# Substitutions at the interface between a nanobody and a GIY-YIG domain protein

The surface covered by the binder combines a strand bearing aromatic side chains, parts of the neighbouring helices, and loops that include both ends of the chain. It belongs to a GIY-YIG domain-containing protein from Alphaproteobacteria, and the binder is a 112-residue nanobody. Binding has not been measured, and every structure and outcome described here is a computational prediction.

Target sequence: MHQPSFVDIMTNKPRGTLYIGVTAELARRVSEHRLLQGRSFTARYNLDRLVWYEPHHAIELAIQRETSLKRYGRAWKIELIEKDNPDWNDLFENIL

Starting nanobody sequence: EVQLVESGGGLVQAGGSLRLSCVASGIDVSKKFMAWYRQPPGNERDWVATIMRNSTVYADSVKGRFTVSRDNAKNTLYLQMNSLEPEDTATYYCWDAGRNIWGQGTLVTVSS

A model of the two together, with the target as the first chain:
Amino acid sequence: MHQPSFVDIMTNKPRGTLYIGVTAELARRVSEHRLLQGRSFTARYNLDRLVWYEPHHAIELAIQRETSLKRYGRAWKIELIEKDNPDWNDLFENIL
Amino acid sequence: EVQLVESGGGLVQAGGSLRLSCVASGIDVSKKFMAWYRQPPGNERDWVATIMRNSTVYADSVKGRFTVSRDNAKNTLYLQMNSLEPEDTATYYCWDAGRNIWGQGTLVTVSS
């Protein structure tokens, strides 16, 4: 019980297609996604760059946050990402 | 050992302001994802805000009223709460995401 849950945003390129997800194991999920090209929505659209994530104490809170974020328009999601990650860097190597 | 200690809670009238502090020891607040949570009486702990790499994110219910900041010299995280409402009454907790460590909390009561 030492690891948080995460809300994350994956993309294919800066300001590209955005995919919001929730996981308890962010590094593993991203690694698996990169290996499964063409088999899921994120793989099918080459959504292999982790550009934003937010830790939460419990999975239930992460799910609530994911639901809230999904209601926001594309421009707001891009602003959210760019405030924290203005260069759209892949954050995979710097997870917690 | 890693420890987080919140302070600054108290009784305040609706419309008022209060600043909470979270003093950290054993970790460097400038290099960690840290968050504020609150637990209203008789309810579960709710997310308030998280300080990220280069930004801060807020729950919709507090956006525009609450501001998180850091003082790296004091290894302290702050929560500035303005335009307080009775619904903000809760015990406020500071949380370190990397180690999953909580403070003991500080009570904020907002009277109407």
């Amino acid at each position: 019980m030492h690891q948080p849950s995460f809300v994350d945003i994956m993309t294919n390129k800066p300001r590209g297609t955005l995919y919001i997800g929730v996981t308890a194991e962010l590094a593993r999920r991203v690694s698996e996604h990169r290996l499964l090209q063409g088999r899921s929505f994120t793989a099918r659209y080459n959504l292999d760059r982790l550009v934003w994530y937010e830790p939460h104490h419990a999975i239930e809170l992460a799910i609530q946050r994911e639901t809230s974020l999904k209601r926001y328009g594309r421009a707001w999601k891009i602003e959210l990402i760019e405030k924290d990650n203005p260069d759209w860097n892949d954050l995979f190597e710097n997870i917690l | 050992e890693v420890q987080l200690v919140e302070s600054g809670g108290g009784l305040v009238q609706a419309g008022g302001s209060l600043r909470l502090s979270c003093v950290a020891s054993g970790i460097d607040v400038s290099k960690k994802f840290m968050a504020w949570y609150r637990q209203p009486p008789g309810n579960e702990r709710d997310w308030v805000a998280t300080i990220m790499r280069n930004s801060t994110v807020y729950a919709d219910s507090v956006k525009g009223r609450f501001t998180v900041s850091r003082d790296n010299a004091k290894n302290t995280l702050y929560l500035q709460m303005n335009s307080l409402e009775p619904e903000d009454t809760a015990t406020y907790y500071c949380w370190d995401a990397g180690r999953n460590i909580w403070g003991q909390g500080t009570l904020v009561t907002v009277s109407s």

Residues are numbered sequentially along each chain, not by an antibody scheme. In the starting model, the binder's second complementarity-determining region (CDR2) gathers around target Asp84, with hydrogen bonds from binder Arg53, Asn54 and Ser55. Phe33 of CDR1 and Trp95 of CDR3 cover target Pro55 and its neighbours, while framework residues Tyr37, Trp47 and Trp102 meet the region around target His56 and His57. Each trial modifies the current lead, the best design so far, and is compared with it. Substitutions are carried forward only where stated.

## CDR2 and the adjoining aromatic contacts

Trial 1 changes methionine 52 to arginine and arginine 53 to leucine, and predicted affinity is flagged as sharply down. Binder Met52 originally rests against target Trp52, Glu54 and Asp84, and arginine forms salt bridges with both acids. Binder Leu53, however, loses the hydrogen bonds to target Tyr53 and Asp84. The pose shifts, and binder Phe33 leaves target Pro55 and Leu96. The added charge pairing apparently cannot offset the rearrangement.

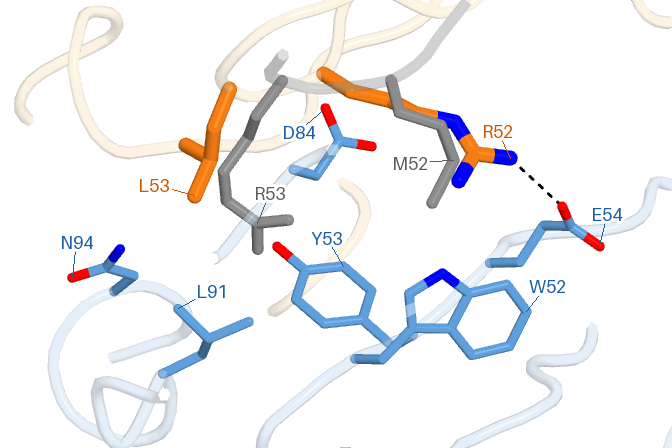
Methionine 52 to arginine and arginine 53 to leucine, with old side chains in gray, new ones in orange, and target residues including Trp52, Tyr53, Glu54 and Asp84 in blue. Each close-up shows one of several predicted models, with close polar atoms joined by dashes; some don't hold up in repeat predictions, and the text doesn't count them.

In trial 2, if methionine 52 is changed to aspartate and arginine 53 to histidine, binding is expected to be much poorer. The model finds no reliable placement for this variant. One plausible cause is that aspartate brings a negative charge close to target Glu54 and Asp84.

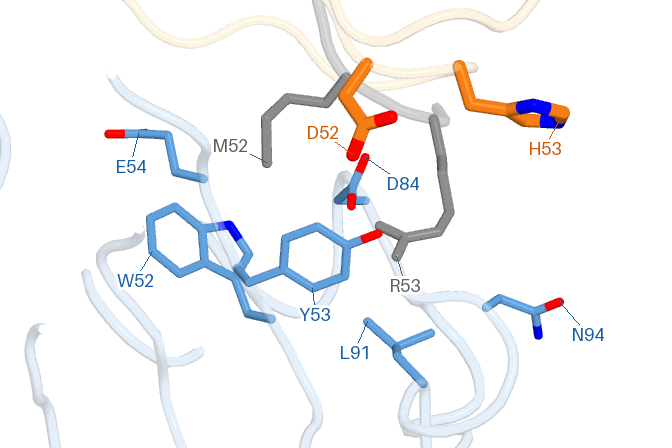
Methionine 52 to aspartate and arginine 53 to histidine, overlaid on the earlier pose near target Trp52, Tyr53, Glu54 and Asp84.

Trial 3 changes asparagine 54 and valine 57 each to tryptophan, and modelled binding moves steeply downward. In the current lead, the asparagine hydrogen-bonds to target Asp84 and the valine touches target Glu54. Two bulky indole rings may be hard to accommodate here, although the variant's pose is too uncertain to show this.

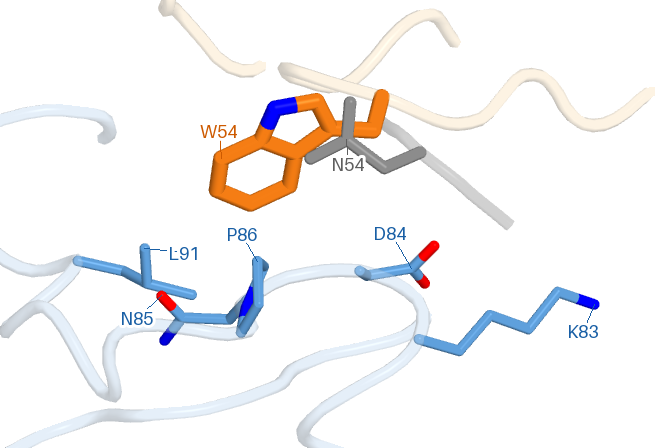
Asparagine 54 to tryptophan, with target Lys83, Asp84, Asn85 and Pro86.

The variant in trial 4, asparagine 54 to serine with tryptophan 95 to tyrosine, comes out far behind in predicted affinity. No dependable pose emerges. Binder Trp95 spans target Pro4, Pro55, His56 and His57, a patch that a smaller ring may cover less well, while serine may fall short of target Asp84.

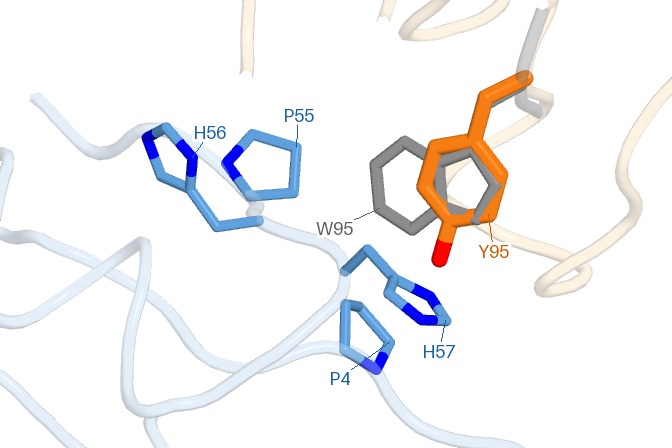
Tryptophan 95 to tyrosine, overlaid on the earlier pose with target Pro4, Pro55, His56 and His57.

For trial 5, phenylalanine 33 to tyrosine and arginine 53 to proline, the predicted outcome is essentially unchanged affinity. Tyrosine preserves the ring contacts with target Tyr53, Pro55 and Leu96, and binder Ala97 now reaches that leucine. Proline gives up the arginine's hydrogen bonds and only grazes target Asp84. The two substitutions may be neutral or may cancel, and the starting design remains the current lead.

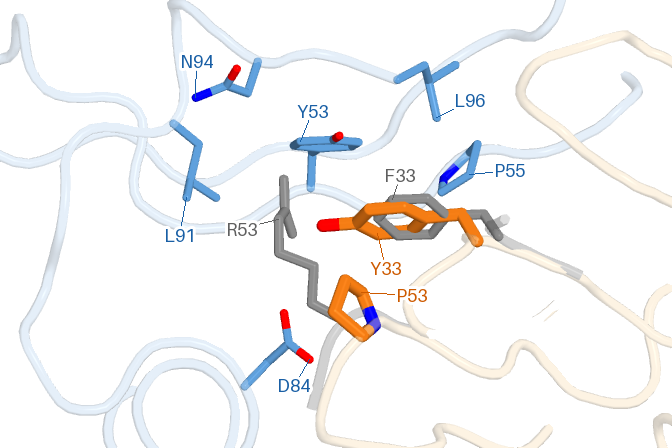
Phenylalanine 33 to tyrosine and arginine 53 to proline, with target Tyr53, Pro55, Asp84 and Leu96.

Trial 6 changes arginine 53 to phenylalanine and serine 55 to tyrosine, and the prediction flags a large fall in affinity. Binder Ser55 lies against target Lys83 and bonds to target Asp84 through both backbone and hydroxyl. A tyrosine hydroxyl probably sits too far out to do the same, but the variant cannot be placed with confidence.

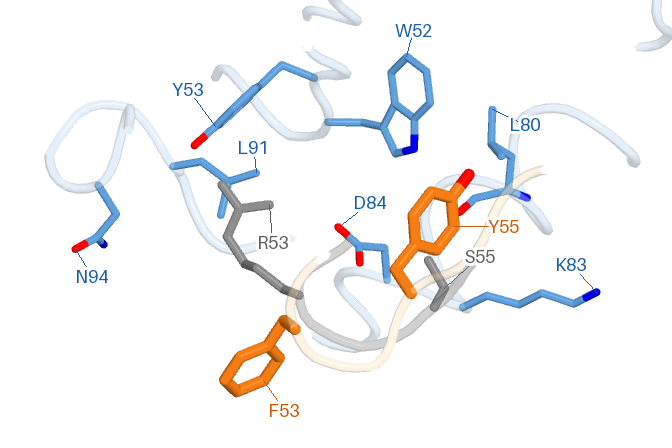
Arginine 53 to phenylalanine and serine 55 to tyrosine, overlaid on the earlier pose near target Tyr53, Lys83 and Asp84.

If serine 55 and tryptophan 95 are each changed to arginine, as in trial 7, binding is predicted to be far poorer. The bound arrangement is unresolved. Long, charged side chains replace both a compact partner of target Asp84 and a flat cover for target Pro55, so either site could account for the loss.

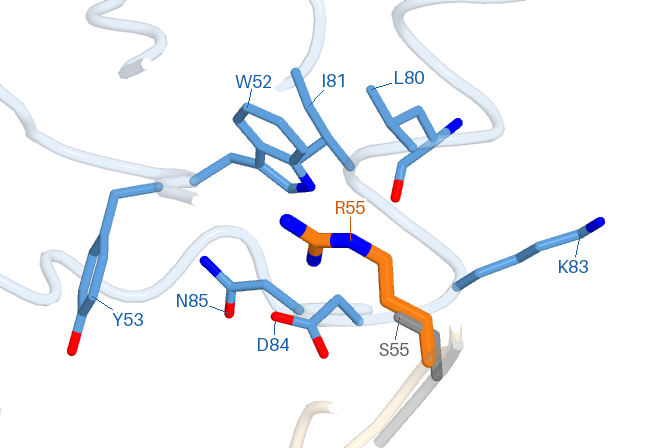
Serine 55 to arginine, overlaid on the earlier pose near target Trp52, Leu80, Lys83 and Asp84.

Trial 8 pairs serine 55 to tyrosine with asparagine 100 to glutamine, and according to the model binding moves far downward. In the current lead, binder Asn100 touches target His2 and hydrogen-bonds to target His57, whereas the variant has no trustworthy pose. The tyrosine shared with trial 6 casts suspicion on bulk at binder position 55, without isolating it.

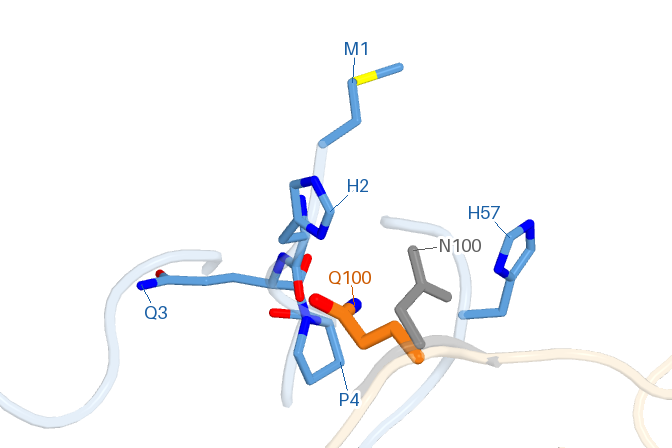
Asparagine 100 to glutamine, overlaid on the earlier pose near target His2, Pro4 and His57.

## CDR1 and CDR2 beside target Tyr53 and Asp84

In trial 9, the variant with phenylalanine 33 to tyrosine and tyrosine 58 to glutamate comes out ahead in predicted affinity. The ring at binder position 33 keeps its partners, and binder Ala97 again gains target Leu96. Binder Met52 loses contact with target Glu54, and binder Arg53 loses its hydrogen bond to target Tyr53. Neither residue at binder position 58 engages the target consistently, so the contacts do not fully explain the gain. Both substitutions enter the current lead.

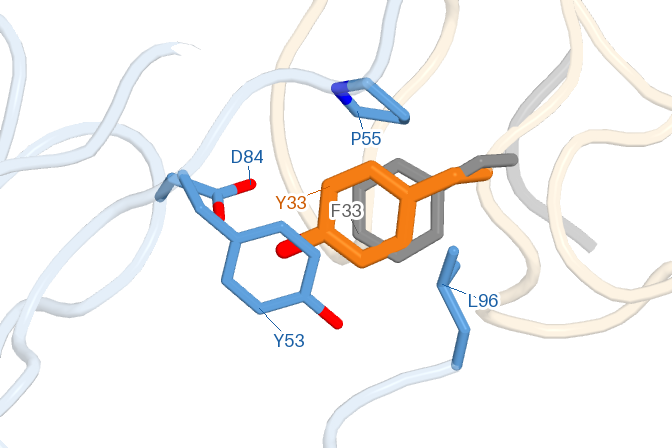
Phenylalanine 33 to tyrosine, with target Tyr53, Pro55, Asp84 and Leu96.

Trial 10, arginine 53 to glutamine with serine 55 to glycine, gives a large predicted loss of affinity. Glutamine lacks the arginine's backbone hydrogen bond to target Asp84 and its contact with target Leu91. Glycine retains a backbone bond to the aspartate but loses the serine's hydroxyl bond and packing. A looser hold on this acid is a likely explanation.

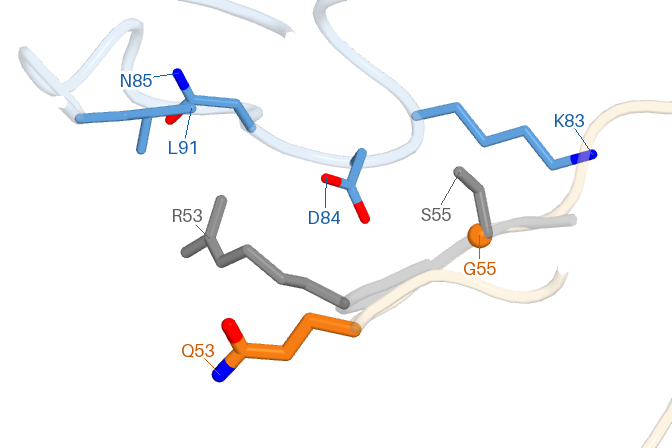
Arginine 53 to glutamine and serine 55 to glycine, with target Lys83, Asp84 and Leu91.

Trial 11 changes tyrosine 33 to asparagine and asparagine 54 to arginine, and computed affinity registers as strongly down. The model does not settle on a pose. The pair removes the ring that covers target Tyr53, Pro55 and Leu96 as well as the amide that bonds to the backbone of target Asp84, and both losses may matter.

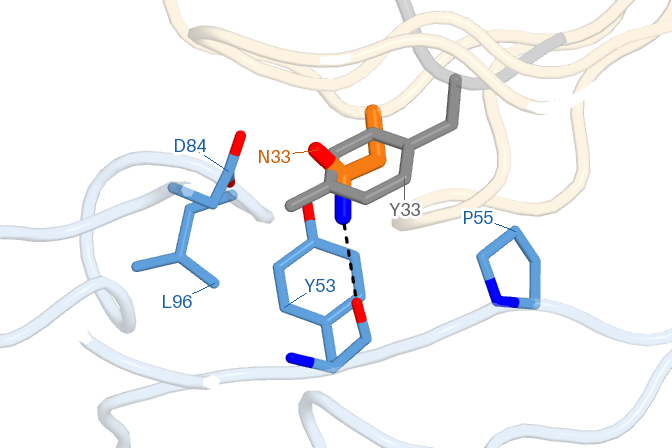
Tyrosine 33 to asparagine, with target Tyr53, Pro55, Asp84 and Leu96.

## CDR3, CDR1 and the ends of the target chain

In trial 12, if glycine 98 is changed to lysine and asparagine 100 to glycine, binding is expected to be better. Lysine lies against target Leu96, which the original glycine only brushes. Its methylene groups suit a leucine, and its charge may complement the carboxyl end of the modelled target chain. Binder position 100 gives up a hydrogen bond, made at this stage to the backbone of target His2. The two contributions cannot be separated, and both substitutions are carried forward.

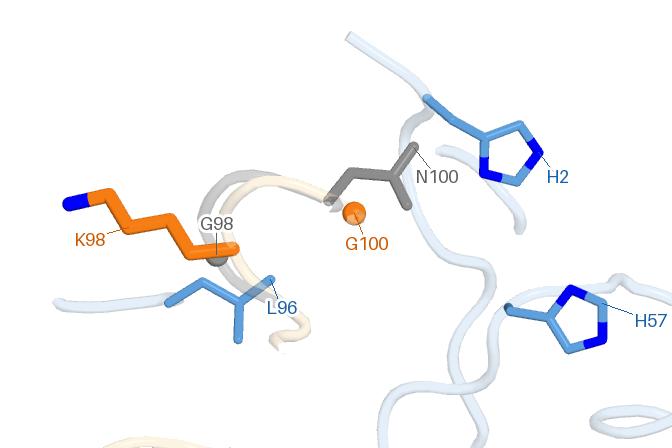
Glycine 98 to lysine and asparagine 100 to glycine, with target His2, His57 and Leu96.

After trial 13 changes arginine 53 to glycine and lysine 98 to leucine, modelled binding moves sharply downward. The variant's contacts cannot be assigned reliably. Glycine may loosen the backbone that bonds to target Asp84, while leucine removes the positive charge beside target Leu96.

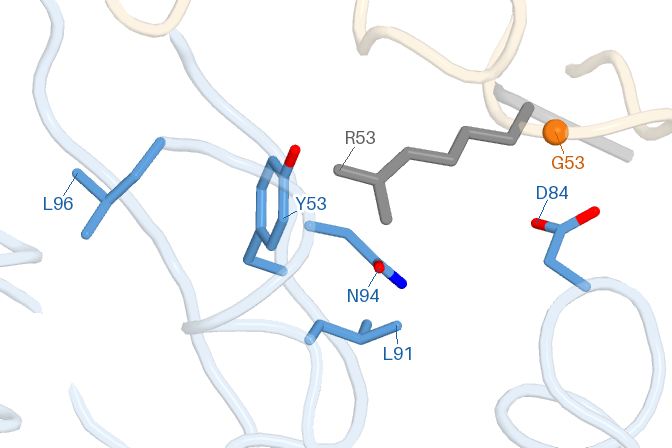
Arginine 53 to glycine, with target Tyr53, Asp84 and Leu91.

The variant in trial 14, tyrosine 33 to phenylalanine with asparagine 54 to arginine, comes out behind in predicted affinity. Binder residues 33, 97 and 98 all lose their packing against target Leu96. Arginine keeps the backbone bond to target Asp84 and reaches target Pro86, but lacks the asparagine's side-chain bond. The drop is milder than in trial 11, consistent with a benefit from an aromatic ring at binder position 33, although the parent designs differ.

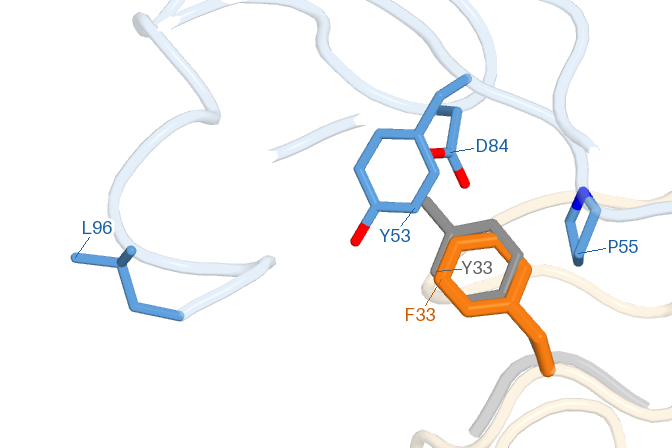
Tyrosine 33 to phenylalanine, with target Tyr53, Pro55, Asp84 and Leu96.

For trial 15, arginine 53 to proline and alanine 97 to leucine, the predicted outcome is a loss of affinity. The new leucine keeps target Pro55 and adds target Pro4 and Phe6, but binder residues 33, 97 and 98 again part from target Leu96. Proline, which has no backbone amide hydrogen, forfeits the bond to target Asp84. Its tolerance in trial 5 points tentatively to the leucine as a cause.

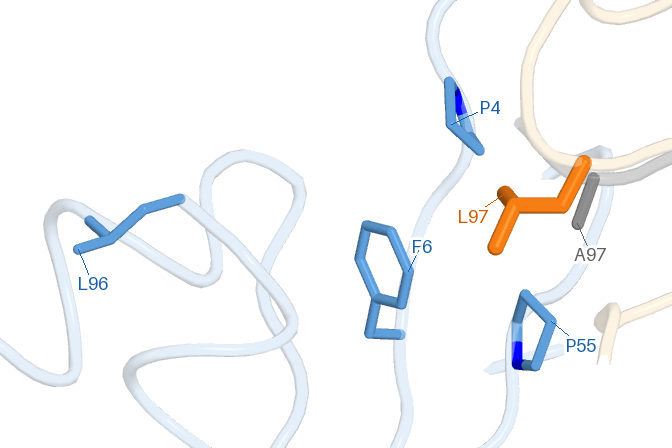
Alanine 97 to leucine, with target Pro4, Phe6, Pro55 and Leu96.

## The CDR2 backbone around target Asp84

Trial 16 changes asparagine 54 to proline and arginine 99 to aspartate, and the model flags affinity as far lower. Proline still touches target Asp84 but makes none of the asparagine's hydrogen bonds, and binder Met52 and Ser55 stop packing against that residue. Binder position 99 only skims the target's amino terminus before and after, which makes the CDR2 substitution the likelier cause.

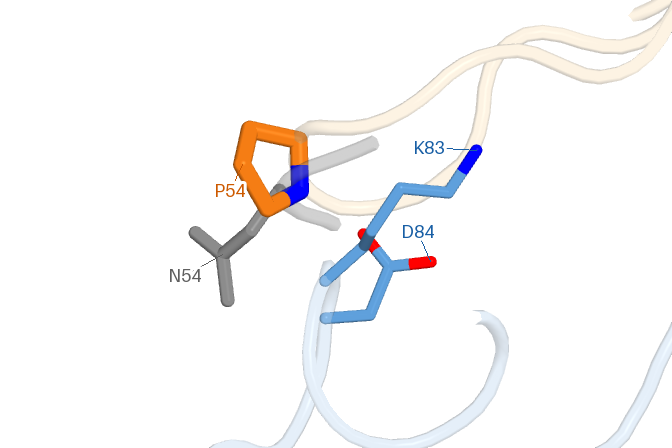
Asparagine 54 to proline, with target Lys83 and Asp84.

If methionine 52 is changed to serine and asparagine 54 to glycine, as in trial 17, binding is predicted to be much poorer. Serine trades packing against target Trp52 and Asp84 for a hydrogen bond to the aspartate, and glycine retains only its backbone bond. Binder Arg53 also loses its bond to that acid, and binder Val57 leaves target Glu54. The new polar contact seems insufficient to replace the loop's close fit.

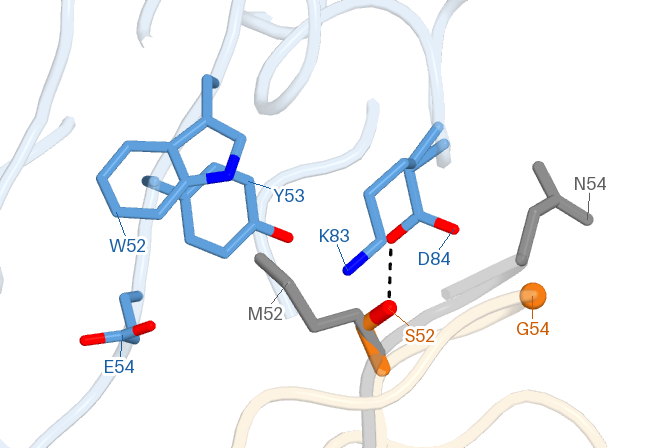
Methionine 52 to serine and asparagine 54 to glycine, with target Trp52, Glu54, Lys83 and Asp84.

In trial 18, the variant with arginine 53 to phenylalanine and valine 57 to isoleucine comes out far behind in computed affinity. The two positions keep their respective contacts with target Asp84 and Glu54. New hydrogen bonds join binder Tyr33 to target Asp84 and binder Lys98 to the backbone of target Leu96. However, binder residues 33, 97 and 98 no longer pack against that leucine, which may account for part of the decline.

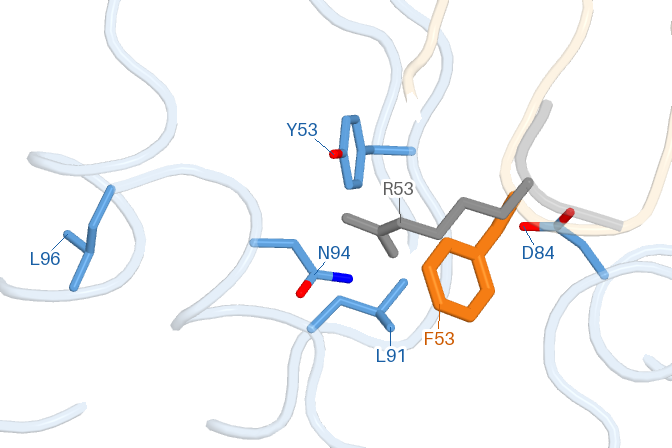
Arginine 53 to phenylalanine, with target Tyr53, Asp84, Leu91 and Leu96.

## The interface as a whole

The best design overall comes from trial 12 and is predicted to bind far better than the starting nanobody. It carries phenylalanine 33 to tyrosine, tyrosine 58 to glutamate, glycine 98 to lysine and asparagine 100 to glycine, and its interface is modelled with confidence.

Final nanobody sequence: EVQLVESGGGLVQAGGSLRLSCVASGIDVSKKYMAWYRQPPGNERDWVATIMRNSTVEADSVKGRFTVSRDNAKNTLYLQMNSLEPEDTATYYCWDAKRGIWGQGTLVTVSS

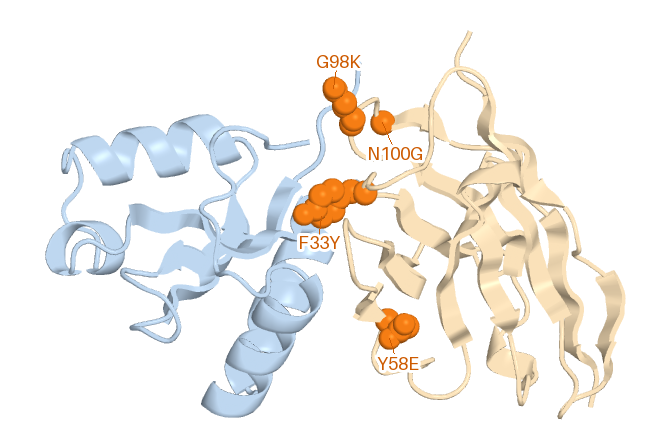
The whole final complex, with the target in pale blue, the binder in pale orange and the side chains that differ from the start as orange spheres.

The predictions favor a CDR2 that surrounds target Asp84 with hydrogen bonds and close packing. On the binder, this means a flexible nonpolar methionine at position 52, arginine at 53, and compact polar asparagine and serine at 54 and 55, with Val57 against target Glu54. Every variant altering binder position 52, 54, 55 or 57 is predicted to lose affinity, although each carries a second substitution. Proline at binder position 53 is tolerated in one pairing.

The predictions also favor aromatic cover for target residues Tyr53 to His57, supplied by binder Tyr33 and Trp95 and by the untested framework residues Tyr37, Trp47 and Trp102. Packing against target Leu96, through tyrosine at binder position 33, a small alanine at 97 and a long lysine at 98, grows with both gains and recedes in several losses. Binder Glu58 and Gly100 accompany the gains without a clear structural role. The changes to avoid, on this evidence, are those that crowd CDR2 or strip its side chains, shrink or remove the rings at binder positions 33 and 95, or add contacts at the expense of packing against target Leu96.